A patch rich in aromatic rings, bordered by charged side chains and a stretch of strand, poses two problems at once: a binder must fit the oily surface closely and also satisfy the polar groups it cuts off from water. The site here belongs to a bacterial gas vesicle protein, and the binder is an 80-residue miniprotein.

Target sequence: MKTENGDITAVARVDDKDWFLEDLVGLVNSGEASFGITLNVGGFLVSGYLIGRKQYFDSFGNEFASMFKSPEDAESVKSSFAAYGDDTFNQSENGEPVPIGFLHLKDARFYSTSGNPLPGNRGVWWRGRLSEISGFSLGVFEQP

Starting binder: GVSYDLNEKGFTEEEQKEIQEIIEEEGYSEKQAILLAWIFKGAKENKDSPEFVELVYQAIDQFFPGSKKADEFLEWLESQ

Every structure and every effect on binding described here is a computer prediction, not a measurement.

At the start, the binder's helix 2 lays Leu35 against target Ser80, Phe81 and Tyr84, and Trp38 against target Phe68, Asp73, Ser76 and Val77. From helix 3, binder Leu55, Val56, Ala59 and Phe63 meet a cluster of target phenylalanines, while binder Gln62 reaches the strand. Each mutant is made from the working design, the best one so far, and compared with it. Edits always refer to binder residues.

Lys68Arg leaves the score essentially unchanged. This helix 4 position makes no lasting contact with the target with either positive side chain, and the edit is not kept.

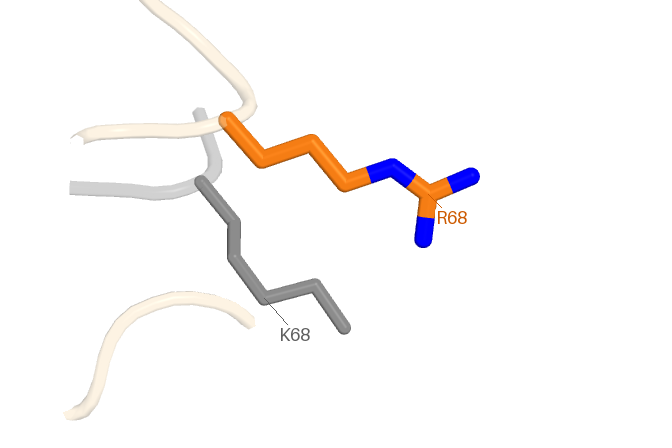
Lys68Arg, with the old side chain gray and the new one orange; target residues, blue in close-ups, are too distant to appear here. Here and below, any dashes link polar atoms that lie close in one sampled model; the description keeps to bonds found in a majority of the models.

Lys41Leu + Asn46Thr + Ala59Lys is far inferior by the score. In the working design, Lys41 of helix 2 rests on target Phe68, loop residue Asn46 hydrogen-bonds to the backbone of target Met67, and Ala59 sits against target Phe60. The mutant cannot be placed reliably on the target, so its contacts are unknown. Forcing a long, charged lysine into an alanine's place among aromatic rings is a plausible cause, but the three edits cannot be separated.

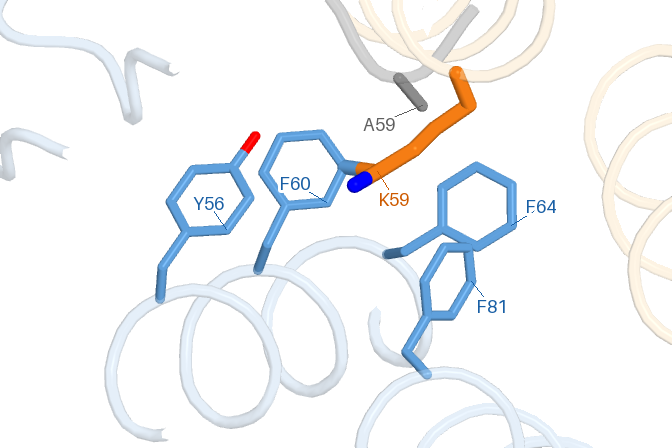
Ala59Lys, shown with target Tyr56, Phe60, Phe64 and Phe81.

Leu55Phe is also far inferior by the score. The leucine touches target Phe60, Glu63, Phe64 and Met67, whereas the phenylalanine trades target Phe64 for Trp125. Nearby, binder Asn46 loses its hydrogen bond, Val56 leaves target Phe64, and Gln58 leaves target Val124. The larger ring probably fits poorly and unsettles its neighbours, even though it is hydrophobic.

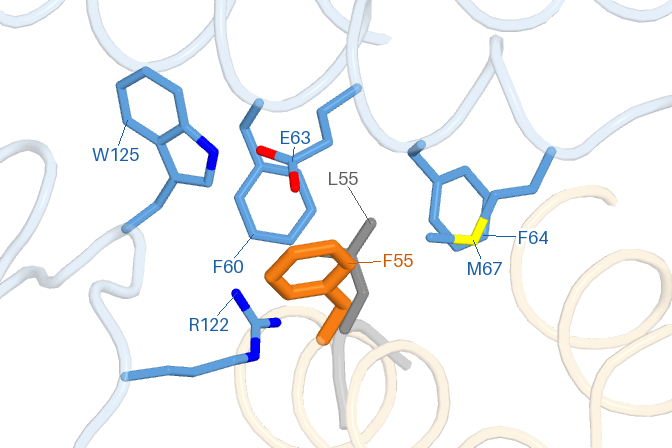
Leu55Phe among target Phe60, Glu63, Phe64, Met67 and Trp125.

With Lys41Gly + Glu51Leu + Gln62Arg, the score is far inferior to the working design's. Before the edits, Lys41 lies on target Phe68, Glu51 of helix 3 grazes target Arg122, and Gln62 hydrogen-bonds to the backbone of target Arg127. Afterwards no trustworthy binding arrangement emerges. Glycine may weaken helix 2, and arginine may be unwelcome beside a target arginine, but neither idea is tested alone.

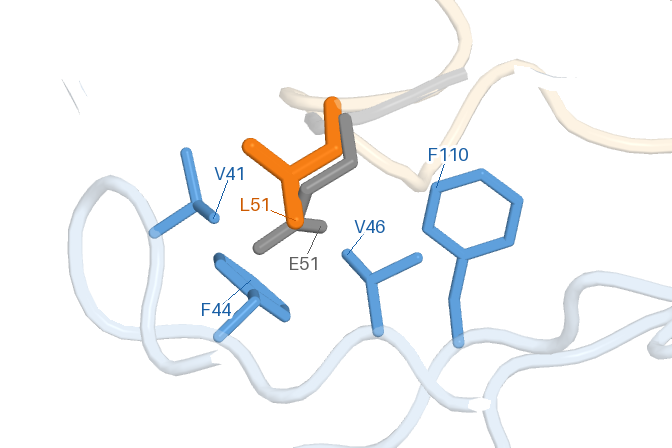
Glu51Leu, with the old binder laid onto the new pose, near target Val41, Phe44, Val46 and Phe110.

Phe52Ala scores about level with the working design and is not adopted. Both residues touch target Met67 from helix 3, which suggests that the ring adds little.

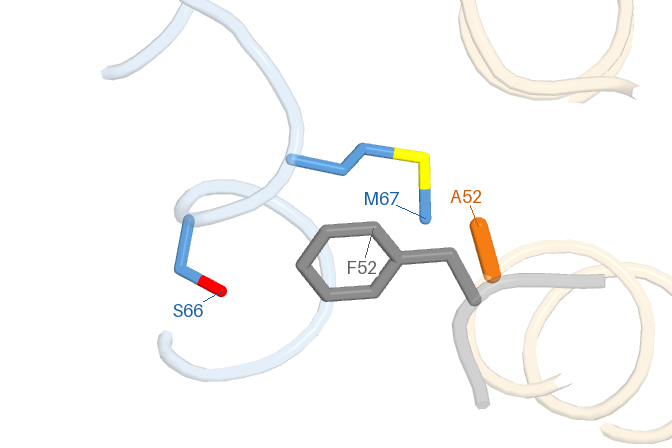
Phe52Ala beside target Ser66 and Met67.

Glu45Met makes no appreciable difference to the score. The helix 2 glutamate lies near the like charge of target Asp73, and methionine removes that pairing while settling against target Phe68. The contacts look more favorable and do not explain the lack of gain. Glu45 stays.

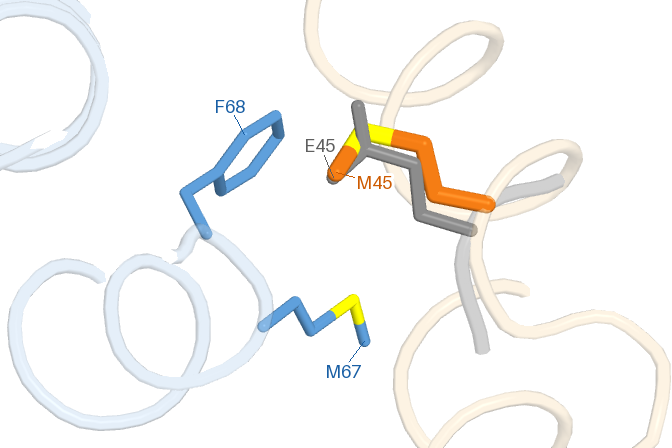
Glu45Met beside target Met67 and Phe68.

Lys9Thr + Trp38Ser + Gln58Ile proves far inferior by the score. Loop residue Lys9 only brushes target Asp73 and Ser76, but Trp38 covers a broad patch, and Gln58 of helix 3 lies against target Phe60 and Val124. The mutant has no dependable placement. Losing the tryptophan's large surface is a reasonable suspect, although the other edits may contribute.

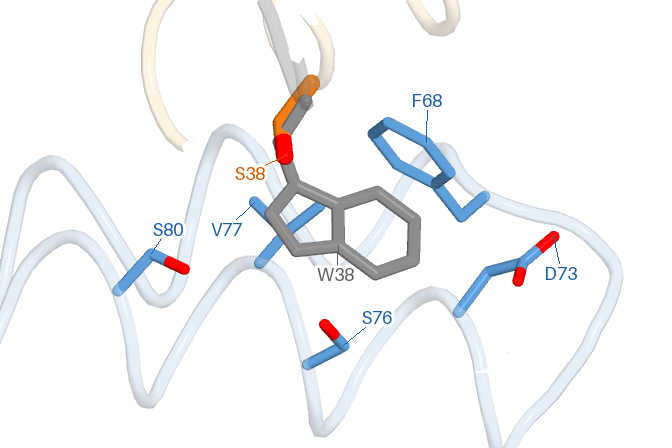
Trp38Ser with target Phe68, Asp73, Ser76, Val77 and Ser80.

Ser3Asn + Glu54Ser + Gln62Asn is superior by the score and becomes the working design. Neither position 3, in a loop, nor position 54, in helix 3, holds a steady target contact before or after. Asn62 keeps the glutamine's hydrogen bond to the backbone of target Arg127, adds others to target Tyr56 and the backbone of target Trp125, and bonds to that same arginine through its own backbone. Meanwhile, binder Leu55 loses contact with target Phe60. An amide shorter by one methylene seems better placed to pair with the strand, though no mutant isolates this edit.

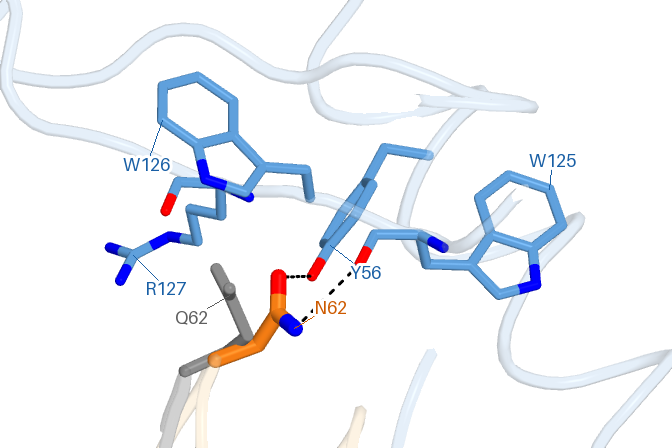
Gln62Asn with target Tyr56, Trp125, Trp126 and Arg127.

Lys9Leu roughly ties with the new working design on the score and is set aside. The lysine skims target Ser76, and the leucine skims target Asp73 and Ser76, contacts probably too light to matter.

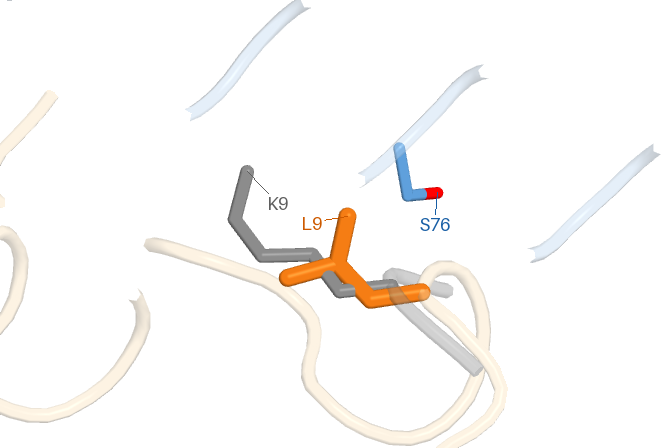
Lys9Leu near target Ser76.

By the score, Lys31Leu + Phe52His + Leu55Met is inferior. In helix 2, Leu31 replaces a backbone hydrogen bond to target Tyr84 with packing against target Ala83, Tyr84 and Phe89. His52 still touches target Met67, and Met55 adds target Phe60 to the leucine's partners. However, binder Gln58 shifts from target Val124 to Phe60, and Asn62 loses its bond to the backbone of target Trp125. The extra packing may come at the expense of the strand contacts, with no single edit clearly responsible.

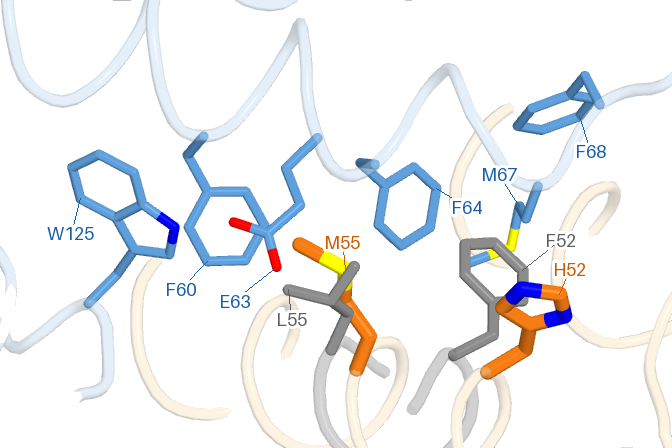
Leu55Met and Phe52His with target Phe60, Glu63, Phe64, Met67, Phe68 and Trp125.

Gly10His + Ile34Tyr + Gln58Met comes out far inferior by the score. Unlike the loop glycine, His10 engages the target, touching its Glu72 and hydrogen-bonding to its Asp73 and Ser76. In helix 2, Tyr34 loses the isoleucine's faint contact with target Ser80. Met58 keeps target Val124 and adds Phe60, but lacks the glutamine's hydrogen bond to the backbone of target Trp125. Binder Leu55 also parts from target Met67. These losses, or the loss of a flexible glycine, may outweigh the new contacts.

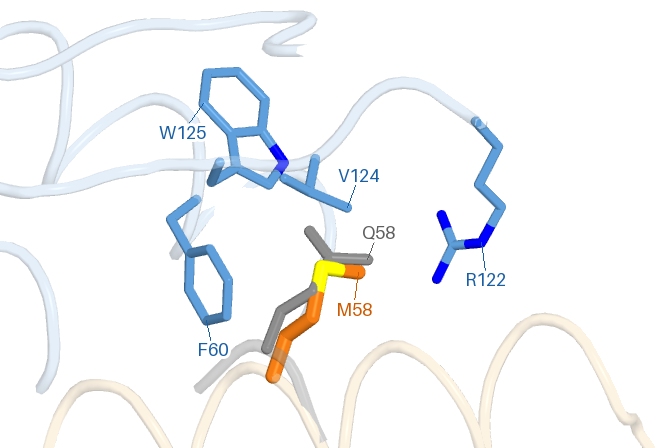
Gln58Met with target Phe60, Arg122, Val124 and Trp125.

Val56Leu gives an inferior score. The valine sits firmly against target Phe64, whereas the leucine only grazes it, and binder Leu55 loses target Met67. A bigger side chain makes less contact here, suggesting that valine's compact shape suits the space.

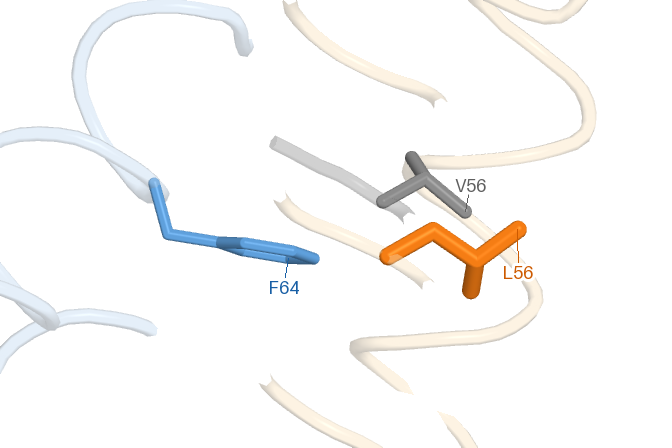
Val56Leu beside target Phe64.

Trp38His is inferior by a wide margin on the score. Histidine retains target Ser76 and Val77, even hydrogen-bonding to the serine, but no longer reaches target Phe68 or Asp73. As the only edit, it shows that the prediction depends on the tryptophan, probably because a small polar ring cannot cover the same surface.

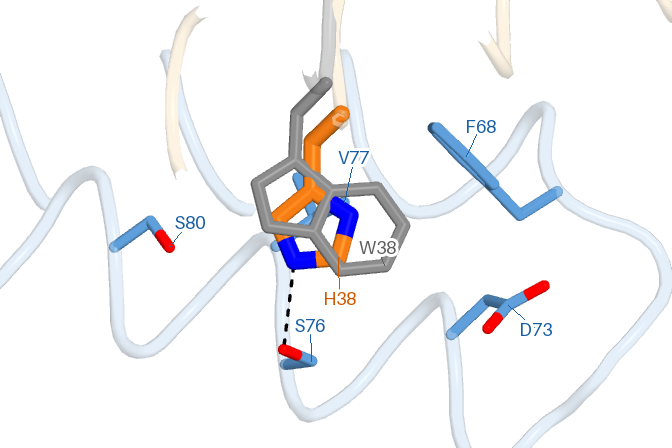
Trp38His with target Phe68, Asp73, Ser76, Val77 and Ser80.

Phe63Leu is superior by the score and is carried into the working design. The phenylalanine touches target Tyr56, Phe57, Phe60 and Phe81, of which leucine keeps only Phe57. Next door, however, binder Asn62 gains a hydrogen bond to the backbone of target Trp126. One reading is that the smaller side chain relieves crowding and lets helix 3 sit better against the strand.

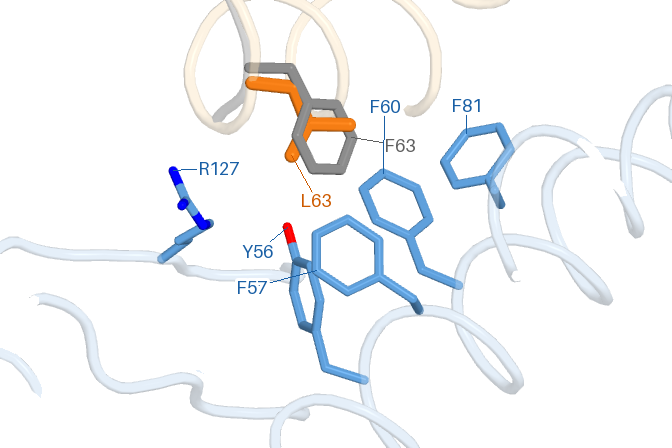
Phe63Leu among target Tyr56, Phe57, Phe60, Phe81 and Arg127.

Ile34Glu + Phe52Asn + Leu55Phe is inferior to this working design by the score. Each position keeps its partners: Glu34 brushes target Ser80, Asn52 touches target Met67, and Phe55 meets target Glu63, Phe64 and Met67. Binder Val56 gains target Met67 and Leu63 gains target Phe81, but Asn62 loses its bond to target Trp126. Bulk at position 55 is a likely culprit, given the earlier result for Leu55Phe alone.

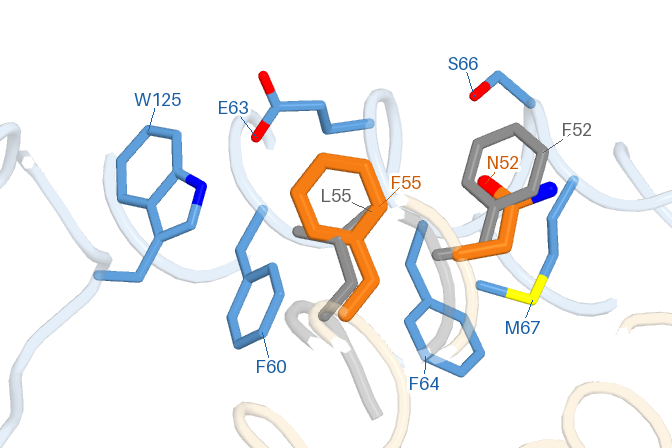
Leu55Phe and Phe52Asn with target Phe60, Glu63, Phe64, Ser66, Met67 and Trp125.

Phe52Asn alone is on a par with the working design by the score and is not retained. Asparagine touches target Met67 as phenylalanine does, and the same extra contacts appear for binder Val56 and Leu63. The preceding mutant's decline therefore more probably comes from Leu55Phe or Ile34Glu.

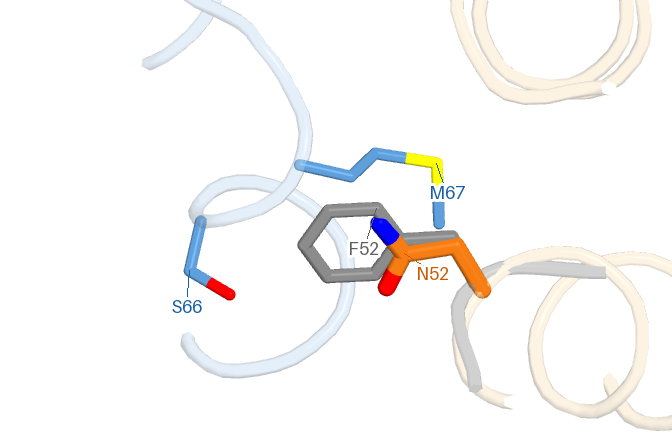
Phe52Asn beside target Ser66 and Met67.

The best design overall carries Ser3Asn + Glu54Ser + Gln62Asn + Phe63Leu. It is far superior to the start by the score, and its interface is predicted with confidence. In this final model, binder Lys41 also forms a salt bridge with target Asp73, and Ser54 hydrogen-bonds to target Arg122.

Final binder: GVNYDLNEKGFTEEEQKEIQEIIEEEGYSEKQAILLAWIFKGAKENKDSPEFVSLVYQAIDNLFPGSKKADEFLEWLESQ

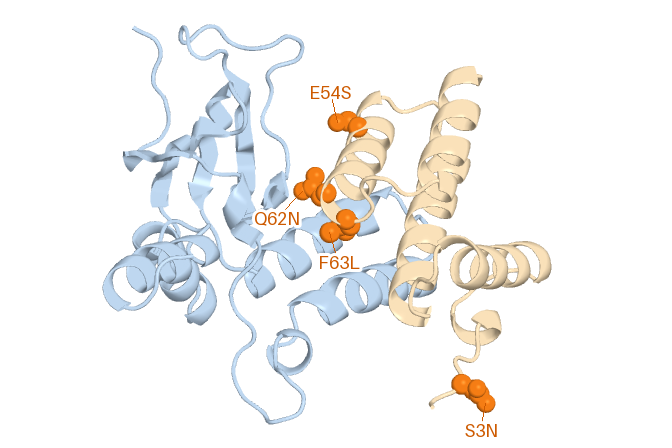
The whole final complex, with the target pale blue, the binder pale orange and the side chains that differ from the start as orange spheres.

For this target, the predictions favor closely fitted hydrophobic packing beside a network of backbone hydrogen bonds. On the binder's helix 2, that means a broad tryptophan at 38, with Leu35 and Ile39 supplying further packing that no mutant tests. On helix 3, it means modest aliphatic side chains facing the target's phenylalanines: leucine at 55 and 63, valine at 56 and probably alanine at 59. Toward target Trp125 through Arg127, the favored designs present amides, Gln58 and Asn62, although that evidence comes from combined edits. Binder positions 9, 45, 52 and 68 tolerate the single substitutions tried. The predictions argue against shrinking Trp38, enlarging Leu55 or Val56, and giving up hydrogen bonds to the strand in exchange for more hydrophobic contact.